Designing a minibinder against an archaeal inorganic diphosphatase

An arginine stood among the leucines and phenylalanines of a helical stretch of the target, an archaeal inorganic diphosphatase, placing a positive charge in a largely hydrophobic site. The starting binder was an 89-residue protein that met this site with three helices. The structures and binding outcomes described here were all computed, and none was measured.

Target sequence: MKIVIETPKYSFFKYNKTEKGYEIAFFSPLPTIFNYGFIEGTKSPDGMEEDAVVLGPRLLQGSILEREKFDGVVKFLDDSVRDDKKIVYINGFRSPFLLSLYFRLYALFKVFLYAFKKRKIAKCKFEGIIFE

Starting binder sequence: NEEEEEEEMMEEMFYHLGLGFVRLTLEMLGISPDRIDREQIRAKARKYAGAAAAIRRREEDDADELLDALLRDFVRDMFEIVREILRSQ

Predicted starting complex, target first:
């Protein structure tokens, strides 16, 4: 399985890889505490490739990781759509509690954005982490 | 130590999220973000990071409920900061 890093650790901008390169998807006041990207050749219920949360040192945008299996799953709803994220652990500092708090805060921010920018009451919810 | 690093990261998360909430709300109201007292938001972030750390240390079955309540209180405090700025207009 190939994981492509779109958003390096400590980024305030979430990036999506396109045919033209890496483009900013949105600004978030909550900087990432992990590297974030996608798993090539997969599909999630939202029609996009599955998201990957990569715990470890900061990786450059465009970095590629190969893994045979994942270390866990973040259970997440984005506007009532299943948007679970696979966890990959490399090395270094690791806190399941910190990661859980991050996604609780992220869900809260998403609800705020839907309410104020799209005038929509959306169900965005962190539902827990399963470690494998 | 890892517990100190964890709490420091939690404070940064609360600080940046709180600042973002207040800035976006003021922007919608047409009010300059220069009115924001960043030290006030930092103090709240430290309070909530400490509270989150305390919930972590208890390791009880109700941690999820406690965290949900904590976050509701955090949001309330951020809106109170906005209200204070409005009252000073």
């Amino acid at each position: 399985m190939k994981i492509v890093i779109e958003t390096p650790k400590y980024s305030f901008f979430k990036y999506n890889k396109t045919e033209k390169g890496y483009e900013i998807a949105f600004f978030s006041p909550l900087p990432t505490i992990f590297n974030y990207g996608f798993i090539e050749g997969t599909k999630s219920p939202d029609g996009m490739e599955e998201d990957a949360v990569v715990l470890g040192p900061r990786l450059l945008q465009g970095s590629i990781l190969e893994r045979e299996k994942f270390d866990g799953v973040v259970k997440f709803l984005d506007d009532s759509v299943r948007d679970d994220k696979k966890i990959v652990y490399i090395n270094g500092f690791r806190s399941p509690f910190l990661l859980s708090l991050y996604f609780r805060l992220y869900a809260l921010f998403k609800v705020f954005l839907y309410a104020f920018k799209k005038r929509k009451i959306a169900k965005c919810k962190f539902e827990g982490i399963i470690f494998e | 130590n890892e517990e100190e690093e964890e709490e420091e990261m939690m404070e940064e998360m609360f600080y940046h999220l709180g600042l973002g909430f207040v800035r976006l709300t003021l922007e919608m109201l047409g009010i300059s973000p220069d009115r924001i007292d960043r030290e006030q938001i930092r103090a709240k972030a430290r309070k909530y990071a400490g509270a989150a750390a305390a919930i972590r240390r208890r390791e009880e079955d109700d941690a999820d409920e406690l965290l949900d309540a904590l976050l509701r209180d955090f949001v309330r405090d951020m809106f109170e900061i906005v209200r204070e700025i409005l009252r000073s207009q």

The arginine, target R104, formed salt bridges with D64 and D68 of the binder's third helix. The binder's first helix ran along the site from target F93 to F116, while its second lay against target F97. Each trial altered the working design, meaning the best design found up to that point.

Trial 1 made the substitutions D64E/L71Y. Binder D64 had packed against target R104 as well as pairing with its charge, and L71 had touched target R104 and L105. The pair was predicted to impair binding severely and was dropped. E64 kept the salt bridge without the packing, Y71 additionally reached target L101, and binder L67 lost R104. The longer side chains may have disturbed the fit around the arginine, though neither could be blamed alone.

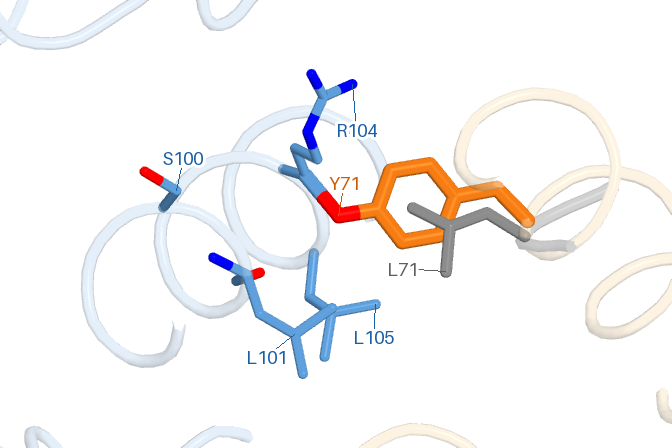
L71Y beside target L101, R104 and L105, with the old side chain in gray, the new one in orange and target residues in blue. In every panel, a dashed line is a polar contact in that particular model; the text follows the consensus of the predictions, so the two can differ.

In trial 2, F21M/L24M changed the first helix, where F21 had rested on target L108 and F112, and L24 on F112. Predicted binding improved, and this became the working design. M21 kept only F112, while M24 spanned F112 and F116. Flexible, unbranched methionines plausibly fitted well among these aromatic rings.

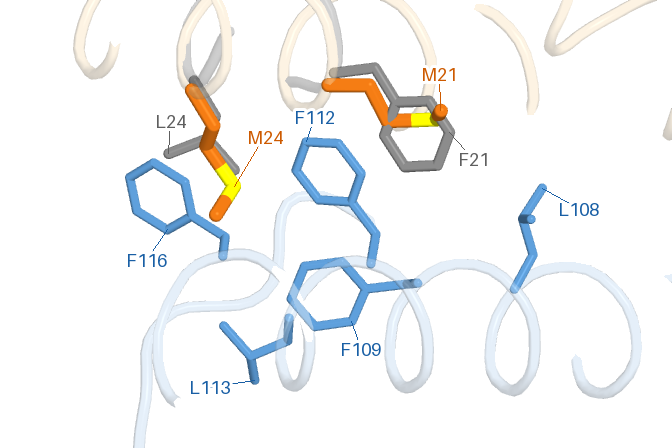
F21M and L24M near target L108, F109, F112 and F116.

Trial 3 combined M13S/T25V. Binder M13 had nestled among target L30, I33, L98, L101, Y102 and L105, whereas T25 only grazed F112. By the model, the variant was far less likely to bind, and it was set aside. V25 gained target F116, but S13 scarcely reached the surrounding side chains. Leaving a hydrophobic pocket to a small polar residue was the likelier cause.

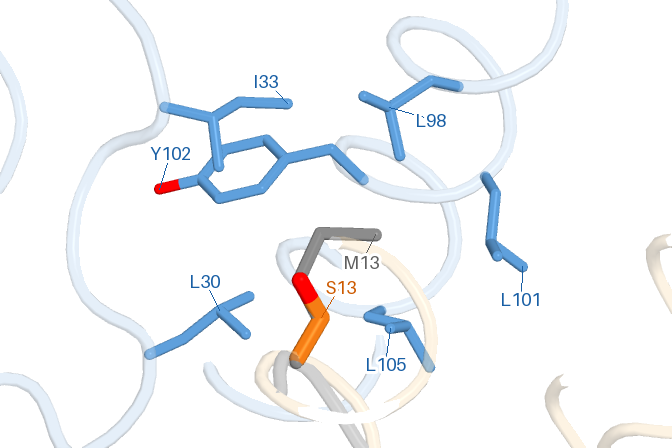
M13S among target L30, I33, L98, L101, Y102 and L105.

Trial 4 tested M10A alone, shortening a side chain that had lain on target F97 and L101. This design was predicted to bind more tightly and was carried forward. A10 only brushed target L98 and L101. Binder E6 gained F97, while M13 lost L98 and L105, and L67 lost F97. These contacts did not readily explain the gain, although the methionine may have crowded the interface.

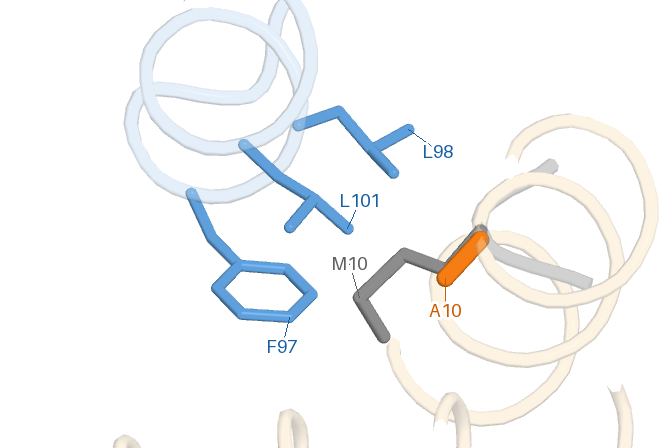
M10A next to target F97, L98 and L101.

In trial 5, E2V replaced a glutamate that had no stable target contact in the working design. Predicted binding was essentially unchanged, and E2 stayed. V2 settled on target F93 and binder M13 picked up I33, but added packing at this edge apparently mattered little.

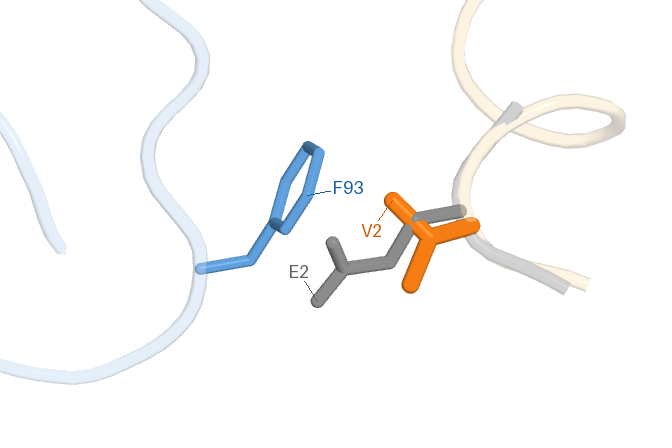
E2V beside target F93.

Trial 6 introduced A53Q in the second helix, where the alanine had just grazed target F97. The model found the variant about as likely to bind, so it was not adopted. Q53 touched F97 just as lightly, although binder E6 gained F93. The longer side chain seemed to find little to grip.

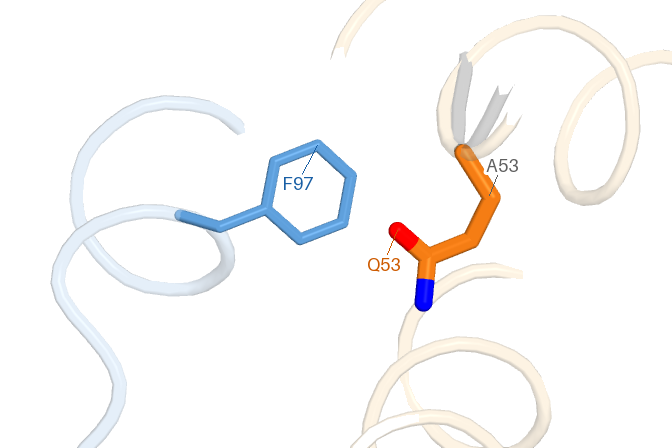
A53Q near target F97.

Trial 7 paired M28R/R56D, at positions that had packed against target F116 and F97, respectively. Together they were predicted to improve binding, and both entered the working design. R28 kept the F116 packing and added a hydrogen bond to that residue's backbone, despite lying near the like charge of target R119. D56 stayed on F97, which binder A10 and A53 now also contacted, and E6 gained F93. Either the hydrogen bond or the closer fit around F97 could have helped.

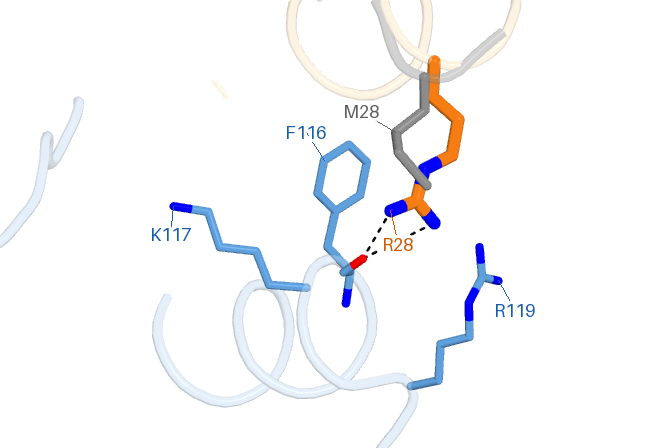
M28R with target F116, K117 and R119.

Trial 8, G50S/R58A, altered second-helix residues that had no lasting contact with the target. It made no appreciable difference to predicted binding and was left behind. Neither new residue engaged the target, which probably explained the indifference.

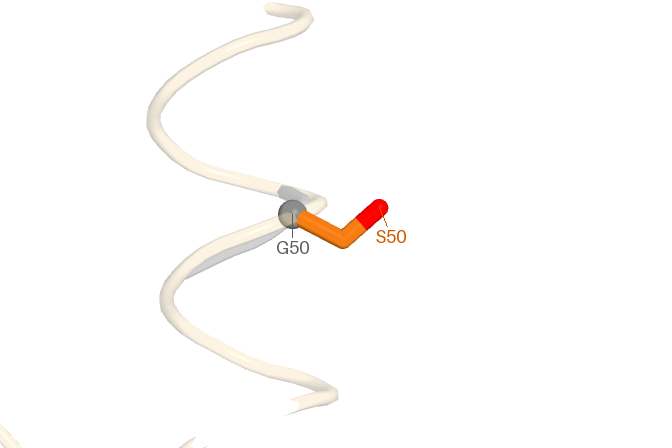
G50S, with no target residue close enough to be drawn.

In trial 9, H16S removed a ring that had leaned on target loop residues F12 and P31. The variant was predicted to bind about as tightly, and H16 was retained. S16 gave up that packing but hydrogen-bonded to the backbone of target P29, perhaps an even exchange.

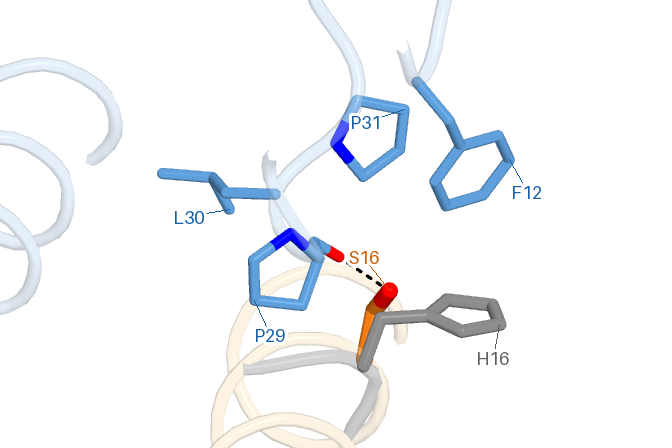
H16S beside target F12, P29, L30 and P31.

Trial 10 applied E2R/T25V. By then binder E2 rested on target F93, and T25 skimmed F112 and F116. Predicted binding held level, so the working design stood. R2 kept F93 and V25 packed on F116. Binder F79 also reached F116, M24 touched target K117, and E27 formed a salt bridge with that lysine. These additions brought no evident benefit, but the tolerance of V25 pointed further to M13S as the problem in trial 3.

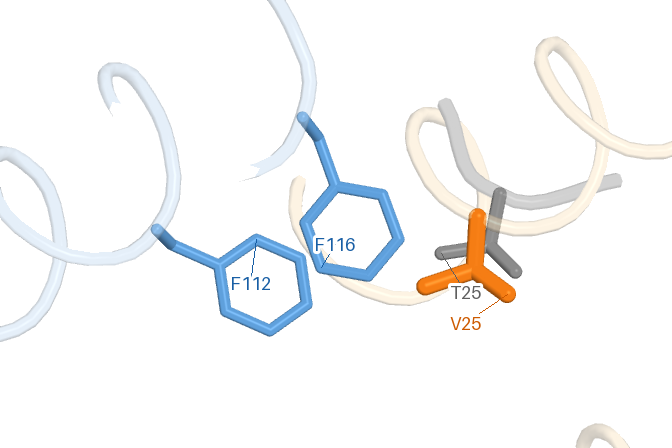
T25V near target F112 and F116.

Trial 11 placed aromatic rings at two positions with A10F/L71F. Binder A10 had contacted target F97, and L71 had contacted R104 and L105. The design was much less likely to bind, by the model, and was discarded. Its placement on the target was too uncertain to assign contacts. Crowding was a reasonable guess, since position 10 had benefited from shrinking and the earlier variant with a ring at 71 had also fared badly.

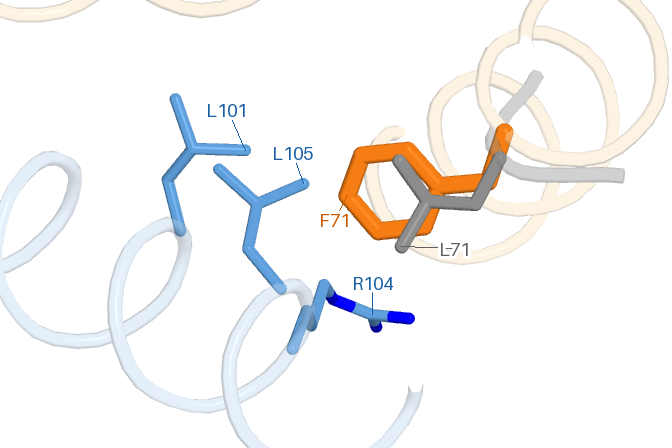
L71F with target L101, R104 and L105.

In trial 12, G20Y/R28V replaced a glycine that lightly touched target P29 and the arginine that packed against F116 and bonded to its backbone. The predicted effect on binding was negligible, and neither was kept. Y20 reached target P29, F109 and F116, while V28 held F116 without the hydrogen bond. Binder M9 and M13 gained P31, and M13 traded L30 for L105, but H16 lost F12 and P31. Gains and losses may have cancelled.

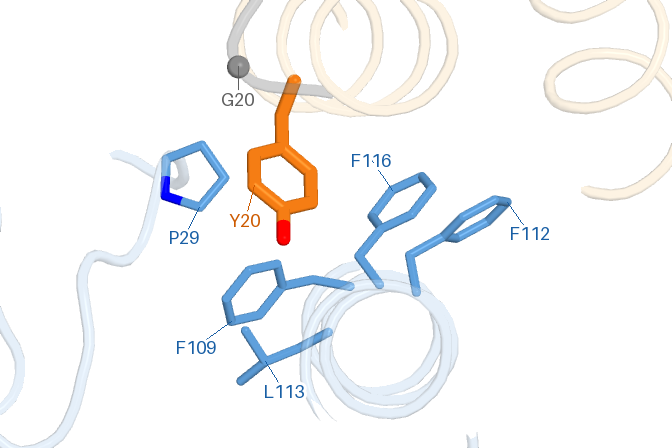
G20Y among target P29, F109, F112 and F116.

Trial 13 tested A10W/L67Y, where the original residues had lain against target F97 and R104, respectively. A large impairment of binding was predicted, and the pair was rejected. The model could not place this binder reliably. The result again suggested limited room at position 10, although Y67 may have contributed.

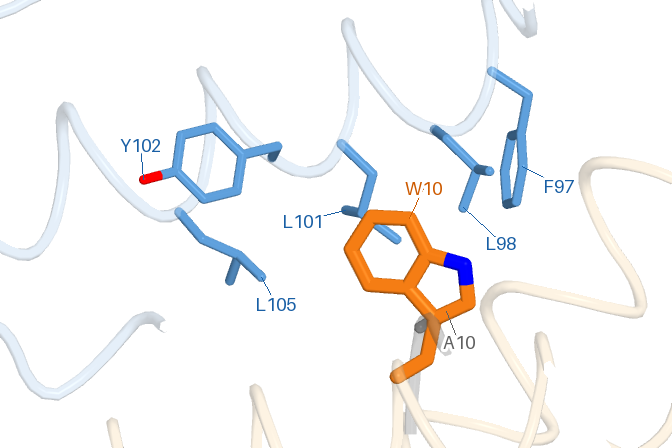
A10W near target F97, L98, L101, Y102 and L105.

Trial 14 joined E6L/R28V. Binder E6 had packed against target F93, S95, F97 and L98 and hydrogen-bonded to S95, while R28 gripped F116 through packing and a backbone bond. This variant was predicted to bind more weakly and went no further. L6 kept only F93 and L98, V28 kept its packing, and binder A53 lost F97. Both hydrogen bonds had gone. E6L was the stronger suspect, though Y20 might have masked a cost of R28V in trial 12.

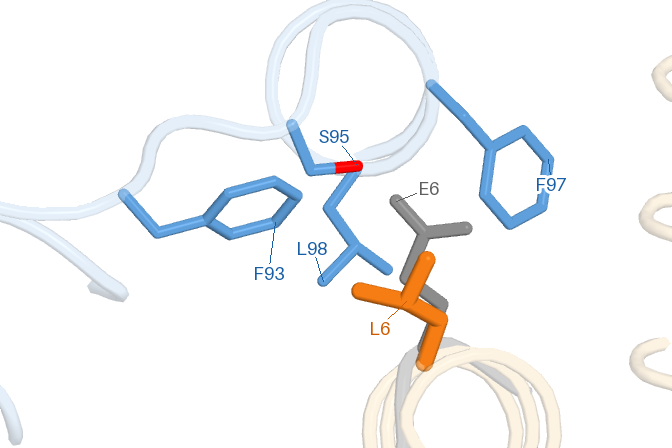
E6L beside target F93, S95, F97 and L98.

Trial 15 made R28F/A52R, changing the arginine on target F116 and an alanine that sat against F97. The model rated binding as far less likely, and both were abandoned. No dependable arrangement of the complex emerged, so the cause remained open. R52 may have been too large for its place, or F28 a poor replacement for a flexible hydrogen-bond donor.

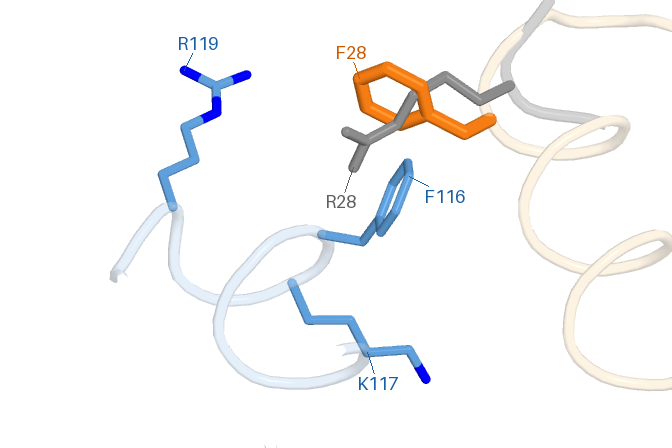
R28F near target F116, K117 and R119.

In trial 16, E27A shortened a residue with no persistent target contact. Predicted binding scarcely moved, and the working design was left alone. A27 also stayed clear of the target, suggesting that the glutamate contributed little.

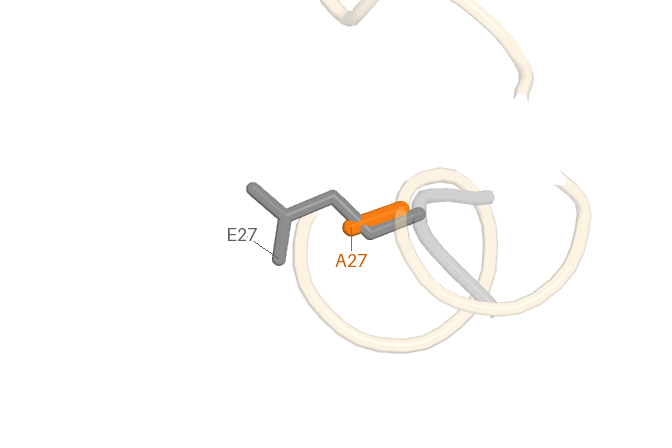
E27A, with no target residue near enough to appear.

Trial 17 combined H16N/L67V, where the histidine had touched target F12 and P31, and the leucine R104. The variant was about equally likely to bind, by the model, and was not taken up. N16 kept P31 and V67 kept R104, while binder L17 gained L108 and M9 lost I33. Both positions seemed to tolerate a smaller side chain.

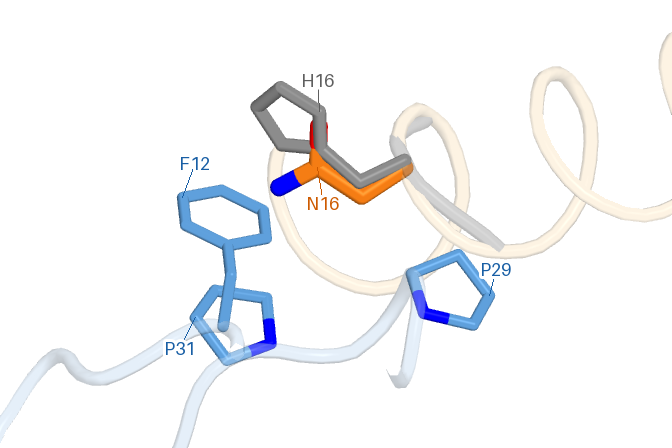
H16N beside target F12, P29 and P31.

The best design overall was the one from trial 7, carrying M10A/F21M/L24M/M28R/R56D. It was predicted to bind much more tightly than the starting design, and its interface was modelled with confidence.

Final binder sequence: NEEEEEEEMAEEMFYHLGLGMVRMTLERLGISPDRIDREQIRAKARKYAGAAAAIDRREEDDADELLDALLRDFVRDMFEIVREILRSQ

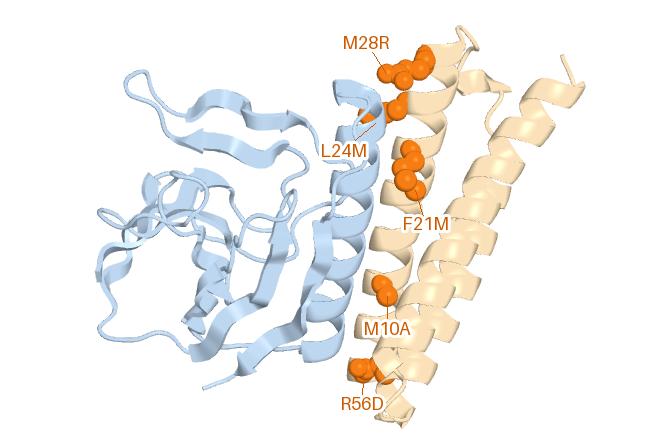
The final complex, with the target in pale blue, the binder in pale orange and side chains that differ from the start as orange spheres.

Taken together, the predictions favored a long hydrophobic face on the binder's first helix. Methionine at 13 filled the pocket by target L30, L101 and Y102, and the unvaried F14 and L17 covered L101, L105 and F109. Methionines at 21 and 24, tested only together, suited the aromatic patch around target F112. Near target F97, alanine was preferred at binder position 10, with A52 and A53 alongside.

The favored design also made polar contacts: binder E6 with target S95, R28 (introduced with D56) with the F116 backbone, and D64 and D68 with R104, against which L67 and L71 packed. The predictions argued against a small polar residue at 13, leucine at 6, and aromatic rings at 10 or 71, and less specifically against R28F/A52R, although all of these were tested in pairs. Changes tried at binder positions 2, 16, 27, 50, 53 and 58 mattered little, and extra contacts alone did not ensure tighter predicted binding.